# Study guide: a nanobody on the tyrosine loop of a DUF484 family protein

## The target's tyrosine loop

A tyrosine in a loop of the target gives this site its character. It is flanked by leucine and proline, so the loop offers greasy surface as well as an aromatic ring, while charged residues lie close by. The target is a DUF484 family protein from Betaproteobacteria, and the binder is a nanobody, a single antibody domain that makes contact mainly through three loops, CDR1, CDR2 and CDR3.

Target sequence: MDAKAVAEYLKQHPKFFEDYADVLAEIFVPHPHGGHAIPIAERQILTLRERNADLEGRLRELIANGRDNDAIGEKLHRSTLALFASPDLETTLAVLDHSLKEDFGVPDVAARLWGRVPERSYLPQLAATSSELREWADALAAPACGAEAPFESREWFDNGESLRSFAFLPLRTSHTFGVLALASGDPERYRAGIGTVYLVRLAELASMATARYLPPG

Starting nanobody sequence: QVQLVESGGGLVQAGGSLRLSCAVSGRLSSTNIAGWFRQAPGKEREFVATIAWSSKDKLYADSVKGRFTISRDTAKNMVFLQMNSLKIEDTALYYCAVRVIDIYTGGYVISVSDYWGQGTQVTVSS

Here is the predicted structure of the unmutated complex.
């Protein structure tokens, strides 16, 4: 298709730019003499200003999300260092409680372990659990968030009646040997459907840190 | 520094009850565990009961489960052991203990300190 054919087509079809007005927004044209038409350049400037404002808003949102992700990563890194430094199961559980409360701002934390534990252990986290709770935890594919504390687990918290949202993190390697429970009085903190990516990483970290003090099997 | 002072021991007949108290000097945190241990003559010190400072989590030795109850009052900084249905085998020196776990520098400097009271004697007679 040559330029003469295009030019002749446009001359024979004066409605082309009426029907394809969006094409004009993508074309650089010389300054038209005019005085009858609305200045295309002024409309293009307004359109570009709106697009620029939208892009700036999206950019601010991406930067804010990036800072939030970096902050979570730093908290996980600090928790990893602290857990790596822990010399026994009791200290590991204390470091988990500390990191969750101080670094992740988790208001309420409980844990239960039902695997075989070191001799002479007196940890309150070894308190008995129901078989229904253990089976439920074993069936979890990922951390579970919601408004309910399943089975006996609401009783693990001193303030259980005031708690409105819960996250349950299975502690597992080849098998589930415990559960870590996070709770809040804020129903939105751990509501169902909330993004759980950092909870998965927390569960993995807590599982590996505690499992090294438990016998295999 | 944490100091522990036990009270409430004494002589009691089998089937009777005693309540032990432990006053704790110094503030305890959510990472601390308080408990009771006992030592009979010629035997090793054994675990009786523990309680988490921040929650209702409690653990009992099998030999006392159902008969003893551990509790704490965080406002008064006290730990209690209610002993019911006492048996001659419960005769021992009872110690209050606290494990303090201090975590510094973003969580990777850890100091563990165990504090023990002097003990209070419980004697159960037939």
């Amino acid at each position: 298709m040559d330029a003469k054919a295009v030019a002749e087509y446009l001359k024979q079809h004066p409605k082309f730019f009426e029907d394809y007005a969006d094409v004009l927004a993508e074309i650089f044209v010389p300054h038209p003499h005019g005085g009858h038409a609305i200045p295309i350049a002024e409309r293009q400037i307004l359109t570009l200003r709106e697009r620029n404002a939208d892009l700036e808003g999206r950019l601010r949102e991406l930067i804010a999300n990036g800072r939030d992700n970096d902050a979570i990563g730093e908290k996980l890194h600090r928790s990893t260092l602290a857990l790596f430094a822990s010399p026994d199961l009791e200290t590991t559980l204390a470091v988990l409680d500390h990191s969750l409360k101080e670094d992740f701002g988790v208001p309420d934390v409980a844990a239960r372990l039902w695997g075989r534990v070191p001799e002479r252990s007196y940890l309150p986290q070894l308190a008995a659990t129901s078989s229904e709770l253990r089976e439920w935890a074993d069936a979890l594919a990922a951390p579970a968030c919601g408004a309910e504390a399943p089975f006996e687990s609401r009783e693990w918290f001193d303030n259980g009646e005031s708690l409105r949202s819960f996250a349950f993190l299975p502690l597992r390697t080849s098998h589930t040997f415990g559960v870590l429970a996070l709770a809040s009085g804020d129903p939105e903190r751990y509501r169902a459907g909330i993004g759980t990516v950092y909870l998965v990483r927390l569960a993995e970290l807590a599982s590996m840190a505690t499992a090294r003090y438990l016998p295999p099997g | 520094q944490v100091q522990l002072v036990e009270s409430g021991g004494g002589l009691v007949q089998a089937g009777g009850s005693l309540r032990l108290s432990c006053a704790v000097s110094g503030r305890l945190s959510s990472t601390n565990i308080a408990g009771w241990f006992r030592q009979a003559p010629g035997k090793e010190r054994e675990f009786v009961a523990t309680i988490a400072w921040s929650s209702k989590d409690k653990l009992y030795a099998d030999s006392v489960k159902g008969r003893f109850t551990i509790s704490r009052d965080t406002a008064k900084n006290m730990v209690f052991l209610q002993m019911n249905s006492l048996k001659i085998e419960d005769t021992a020196l009872y110690y209050c203990a606290v494990r303090v776990i201090d975590i510094y520098t973003g969580g990777y400097v850890i100091s563990v300190s165990d504090y023990w009271g002097q003990g209070t004697q419980v004697t159960v007679s037939s």

Residues are numbered sequentially along each chain shown. The tyrosine is target Tyr122, next to Leu123 and Pro124. In the starting model, binder Thr50, Phe47 and Leu59 all rest against it. Around it lie target Asp158, Arg112, Glu90 and Asp97, plus a helical surface that includes Leu81, Ala94 and Val95.

Both the structures and the binding changes described here are a computer model's predictions; nobody has measured them.

## The CDR2 edge near target Asp158

Q: Trial 1 makes one change to the starting design, in CDR2 of the binder. Would the Lys56Gly variant hurt the binder's predicted grip on the target?

A: No, the prediction is that it would improve it. Binder Lys56 lies against target Asp158 at the start, but forms no salt bridge with it. Gly56 has little contact there. Instead, the backbone of neighboring Ser55 forms a hydrogen bond with the backbone of Asp158, and Leu59 reaches Pro124. Some contacts of Ile33, Ala52 and Leu59 are lost. Perhaps removing the long side chain lets this part of CDR2 settle closer. Lys56Gly is carried forward.

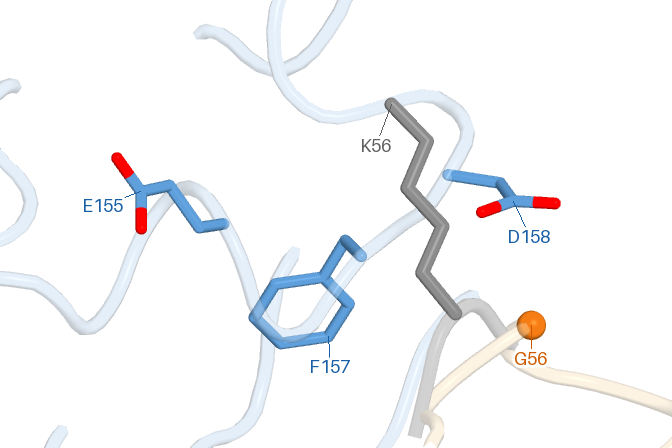
Close-up of Lys56Gly, with the old side chain in gray, the new one in orange, and target residues Glu155, Phe157 and Asp158 in blue. Only one of the repeated predictions is pictured each time, with dashes for its possible hydrogen bonds; the discussion ignores those that don't recur across predictions.

Q: Trial 2 changes another CDR2 lysine. I'd be very thankful if you could tell me whether the Lys58Arg variant is predicted to lose or gain affinity relative to the best design so far.

A: Neither gain nor loss is predicted. Binder Lys58 forms a salt bridge with target Asp158, and Arg58 forms one too. The likely reason for the tie is that both side chains bring a positive charge to the same acid. The best design so far keeps Lys58.

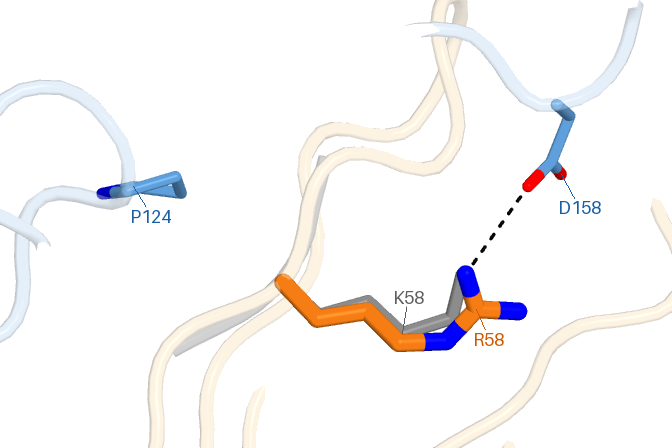
Close-up of Lys58Arg, with target residues Pro124 and Asp158.

Q: Trial 3 returns to position 56, now a glycine. Weaker or stronger, by prediction: the binder with Gly56Glu?

A: Weaker. Glu56 lies against target Phe157 and Asp158, and the backbone hydrogen bond between Ser55 and Asp158 disappears. Binder Ile33, Phe37 and Ala52 pick up contacts elsewhere, yet the design still ranks lower. A plausible reason is repulsion, since Glu56 puts a negative charge close to the negative Asp158. Gly56 stays.

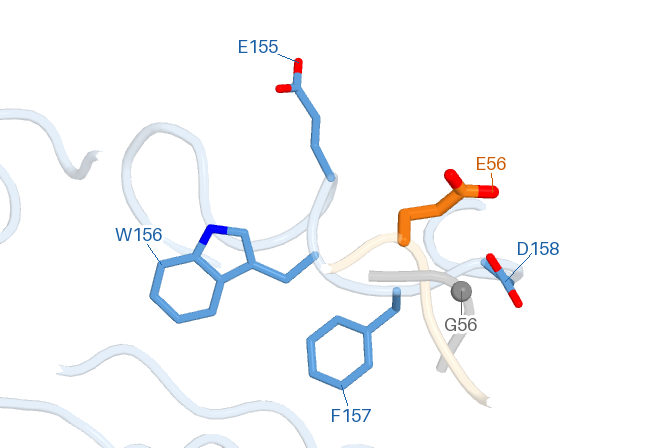
Close-up of Gly56Glu, with target residues Glu155, Trp156, Phe157 and Asp158.

## CDR1 and the middle of CDR2

Q: Trial 4 combines a CDR1 change, Ser30Thr, with a CDR2 change, Leu59Asp. Would this double variant outcompete the best design so far for the target?

A: No, plausibly it would lose, and the predicted drop is large. The model no longer places the binder reliably, so the new contacts can't be read. Before the changes, binder Leu59 nestles against target Tyr122, Leu123, Pro124 and Ala127, while Ser30 has only slight contact with Asp97 and Lys101. A charged aspartate seems a poor fit for that greasy patch, but the two changes came together and neither can be blamed alone. Both are dropped.

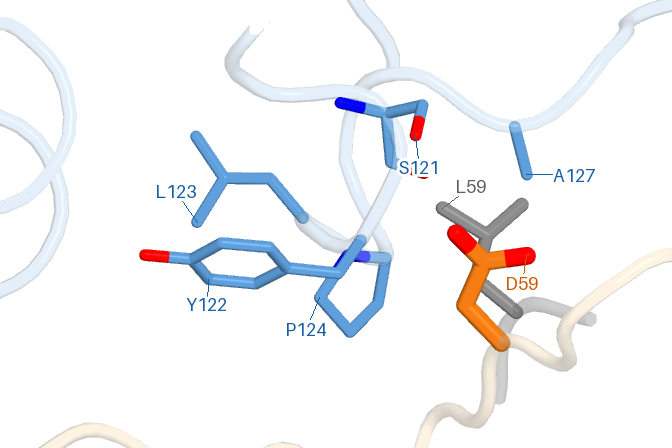
Close-up of Leu59Asp, with target residues Ser121, Tyr122, Leu123, Pro124 and Ala127.

Q: Trial 5 is a single CDR2 change. Briefly: Ala52Lys and predicted binding?

A: Improves it. Binder Ala52 has only a light touch on target Pro124. Lys52 lies against Pro124 and also forms a salt bridge with Asp97. In CDR3, Ile101 gains Thr91, though Ile110 gives up Ser86, Thr91 and Val95. The new pairing of opposite charges may account for the gain. Ala52Lys joins Lys56Gly in the best design so far.

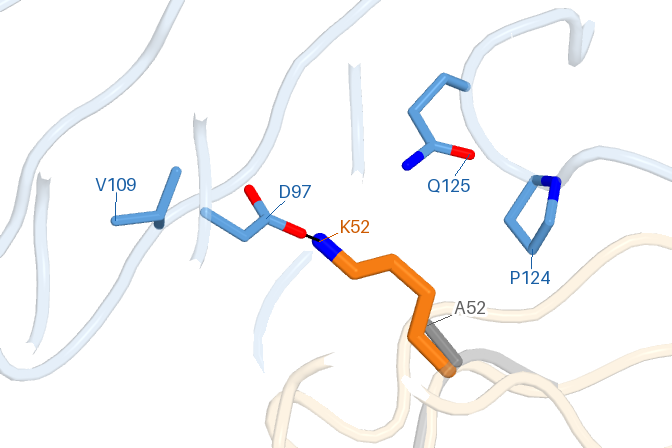
Close-up of Ala52Lys, with target residues Asp97, Val109, Pro124 and Gln125.

Q: Trial 6 changes an acidic CDR2 residue. Would the Asp57Ser variant hurt the binder's predicted grip on the target?

A: No, binding should hold steady. Binder Asp57 forms a salt bridge with target Arg112 and touches Pro124 and Trp156. Ser57 gives up that salt bridge, but its side chain hydrogen-bonds to the backbone of Trp156. Elsewhere Asn32 gains a hydrogen bond to Glu90 and Ile33 gains Leu123 and Pro124, while Lys52 loses its salt bridge with Asp97. The gains and losses may roughly cancel. Asp57 stays for now.

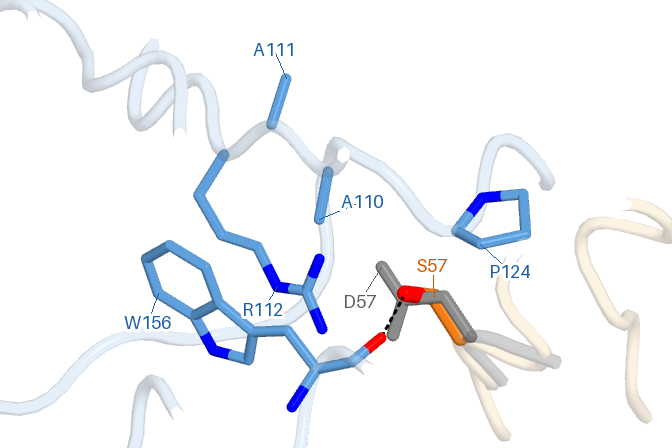
Close-up of Asp57Ser, with target residues Ala110, Ala111, Arg112, Pro124 and Trp156.

## CDR3 around target His98

Q: Trial 7 moves to CDR3. I'd be very thankful if you could tell me whether the Thr105Leu variant is predicted to lose or gain affinity relative to the best design so far.

A: Neither gain nor loss is predicted. Binder Thr105 only grazes target His98, and Leu105 has no lasting contact with the target. Ile110 gains Thr91 and Val95, while Ile101 loses Thr91. A position with so little contact probably has little to lose. Thr105 is kept.

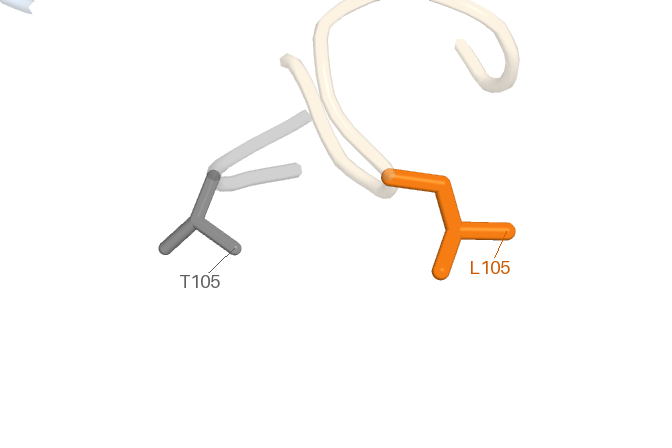
Close-up of Thr105Leu, with the old binder laid onto the new pose; no target residue is close enough to be drawn.

Q: Trial 8 tries a charged side chain at the same CDR3 position. Weaker or stronger, by prediction: the binder with Thr105Lys?

A: Neither. Lys105, like Leu105, finds no lasting partner on the target. Lys52 gains a hydrogen bond to the backbone of Val109, and Ile110 gains Ser86 and Thr91, but these don't lift the predicted ranking. Greasy or charged, the side chain here appears to matter little. Thr105 is kept again.

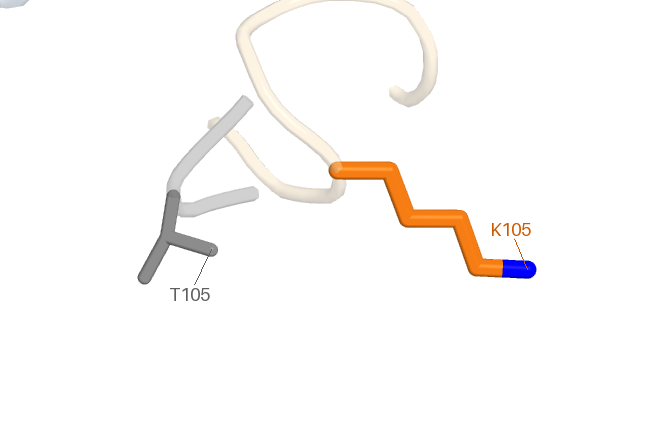
Close-up of Thr105Lys, with the old binder laid onto the new pose; no target residue is close enough to be drawn.

Q: Trial 9 pairs Asp57Ser in CDR2 with Tyr104Glu in CDR3. Would this double variant outcompete the best design so far for the target?

A: Yes, plausibly it would, according to the prediction. Ser57 again swaps the Arg112 salt bridge for a hydrogen bond to the backbone of Trp156. The backbone of Tyr104 hydrogen-bonds to target His98, whereas Glu104 has only slight contact there. Asn32 gains a hydrogen bond to Glu90, and Ile33 and Thr50 both reach Pro124, but Lys52 again loses Asp97. Asp57Ser alone made no predicted difference, so Tyr104Glu may matter, by itself or in combination. It was not tried alone, and its own contacts don't explain the gain. Both changes are carried forward.

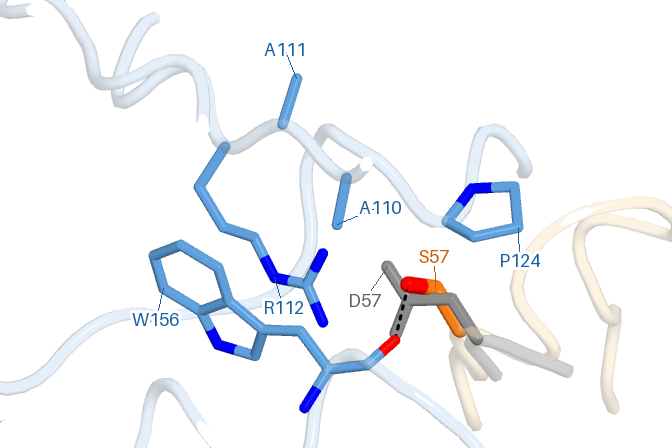
Close-up of Asp57Ser, with target residues Ala110, Ala111, Arg112, Pro124 and Trp156.

Q: Trial 10 changes a CDR3 glycine. Briefly: Gly106Thr and predicted binding?

A: No effect. Binder Gly106 has slight contact with target Arg78 and Ala82, and Thr106 has slight contact with Ala82 only. The added side chain seems to find nothing useful to hold. Gly106 stays.

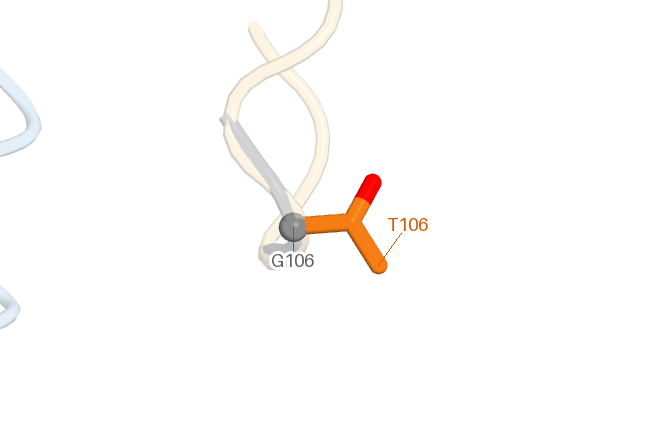
Close-up of Gly106Thr; no target residue is close enough to be drawn.

## CDR2 on the tyrosine loop, with its CDR1 and CDR3 neighbors

Q: Trial 11 combines Leu59Gln in CDR2 with Gly107Ala in CDR3. Would this double variant hurt the binder's predicted grip on the target?

A: Yes, it would weaken predicted binding, and by a lot. The model again can't settle on a reliable placement. Leu59 had been resting on target Tyr122, Leu123, Pro124 and Ala127, and Gly107 lay near Ala82, Val95 and His98 with little contact. Polar glutamine probably suits the greasy patch less well than leucine, but Gly107Ala could also contribute. Neither change is kept.

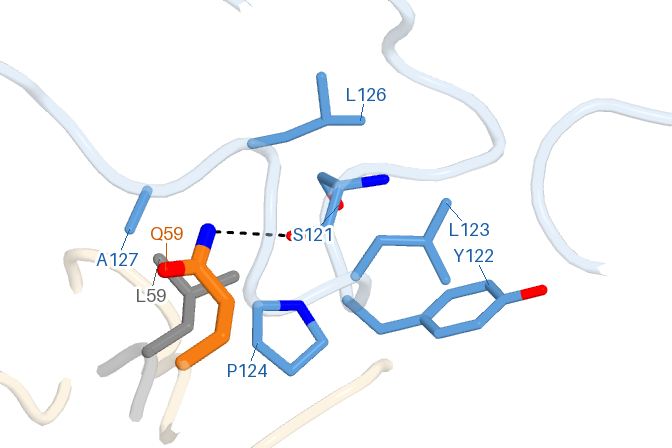
Close-up of Leu59Gln, with target residues Ser121, Tyr122, Leu123, Pro124, Leu126 and Ala127.

Q: Trial 12 combines Thr50Trp in CDR2 with Arg99Ser in CDR3. I'd be very thankful if you could tell me whether this double variant is predicted to lose or gain affinity relative to the best design so far.

A: It loses affinity, with a large predicted drop and no dependable placement. Binder Thr50 hydrogen-bonds to the backbone of target Tyr122 and touches Tyr122 and Pro124. Arg99 forms a salt bridge with Glu90 and a hydrogen bond with Tyr122, despite sitting near the like-charged Arg120. Uncharged serine can't replace that salt bridge, and tryptophan is far bulkier than threonine, so either change could be responsible. Thr50 and Arg99 stay.

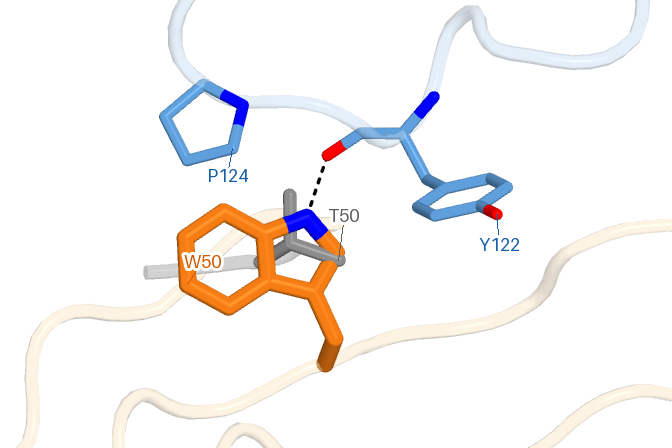
Close-up of Thr50Trp, with target residues Tyr122 and Pro124.

Q: Trial 13 combines Asn32Tyr in CDR1 with Thr50Ile in CDR2. Weaker or stronger, by prediction: the binder with both?

A: Weaker, and by a wide margin. Once more the model gives no trustworthy placement. Before the changes, Asn32 hydrogen-bonds to target Glu90, and Thr50 to the backbone of Tyr122. Isoleucine's side chain can't hydrogen-bond, which may be part of the trouble, but the larger Tyr32 is not ruled out. Both changes are dropped.

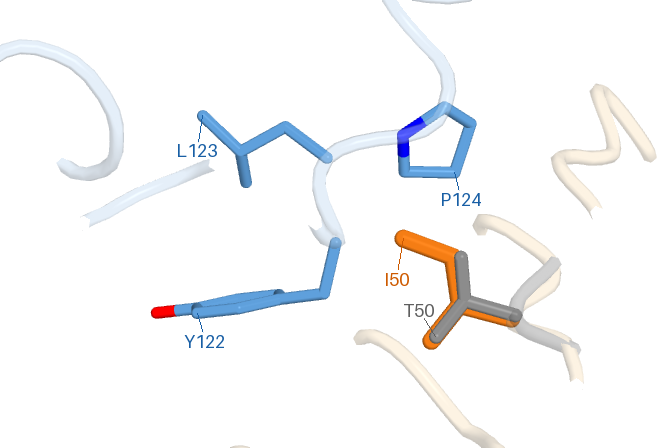
Close-up of Thr50Ile, with the variant laid onto the earlier design's pose and target residues Tyr122, Leu123 and Pro124.

Q: Trial 14 combines Thr50Ile with a CDR3 change, Tyr108Phe. Would this double variant outcompete the best design so far for the target?

A: No, plausibly it would lose, again with a large predicted drop and an unreliable placement. Binder Tyr108 rests on target Leu81, Ala82 and Ala85. Phenylalanine keeps the aromatic ring and lacks only the hydroxyl, so losing Thr50's hydrogen bond is the likelier cause, though the pair was not separated. Thr50 and Tyr108 stay.

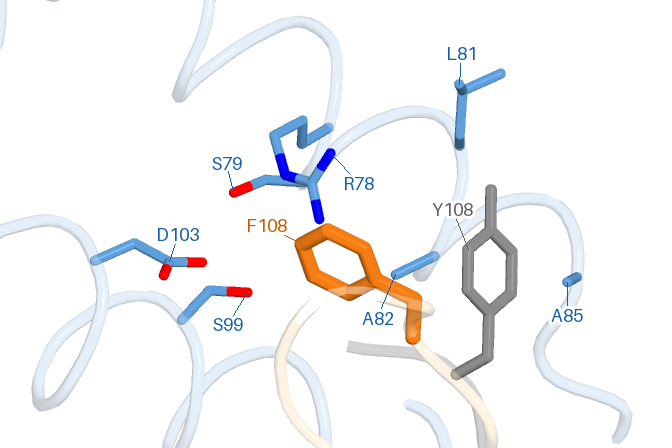
Close-up of Tyr108Phe, with target residues Arg78, Ser79, Leu81, Ala82, Ala85, Ser99 and Asp103.

## What this target wants from a binder

The best design overall is the one from trial 9. It carries Ala52Lys, Lys56Gly, Asp57Ser and Tyr104Glu, and is predicted to bind far better than the starting nanobody.

Final nanobody sequence: QVQLVESGGGLVQAGGSLRLSCAVSGRLSSTNIAGWFRQAPGKEREFVATIKWSSGSKLYADSVKGRFTISRDTAKNMVFLQMNSLKIEDTALYYCAVRVIDIETGGYVISVSDYWGQGTQVTVSS

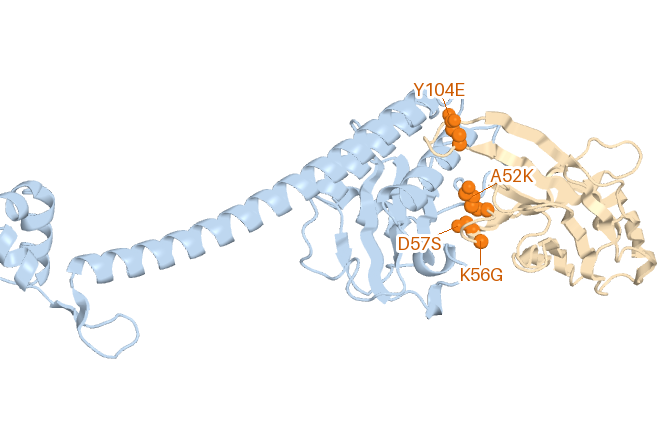
The whole final complex, with the target in pale blue, the binder in pale orange, and the side chains that differ from the start shown as orange spheres.

The predictions favor a binder that meets the Tyr122 loop with a greasy side chain at position 59 and a small one that can hydrogen-bond at position 50. Leucine and threonine fill these roles. Every replacement tried at either position came with a large predicted loss, but always alongside another change, so the lesson is strong suspicion rather than proof.

Near target Asp158, they favor a positive charge at position 58, where lysine and arginine do equally well, and glycine at 56. A negative charge at 56 is best avoided. At position 52, lysine is favored over alanine. Its salt bridge with Asp97 is absent from the final model, where it still lies against Pro124.

Arg99 pairs with Glu90, and Tyr108 covers the helical surface around Leu81; both look worth keeping, though neither was tested alone. Serine at 57 is tolerated by itself and part of the best design alongside Glu104, whose benefit remains unexplained. Positions 105 and 106 have little contact with the target, and the changes tried there made no predicted difference, so effort is better spent elsewhere.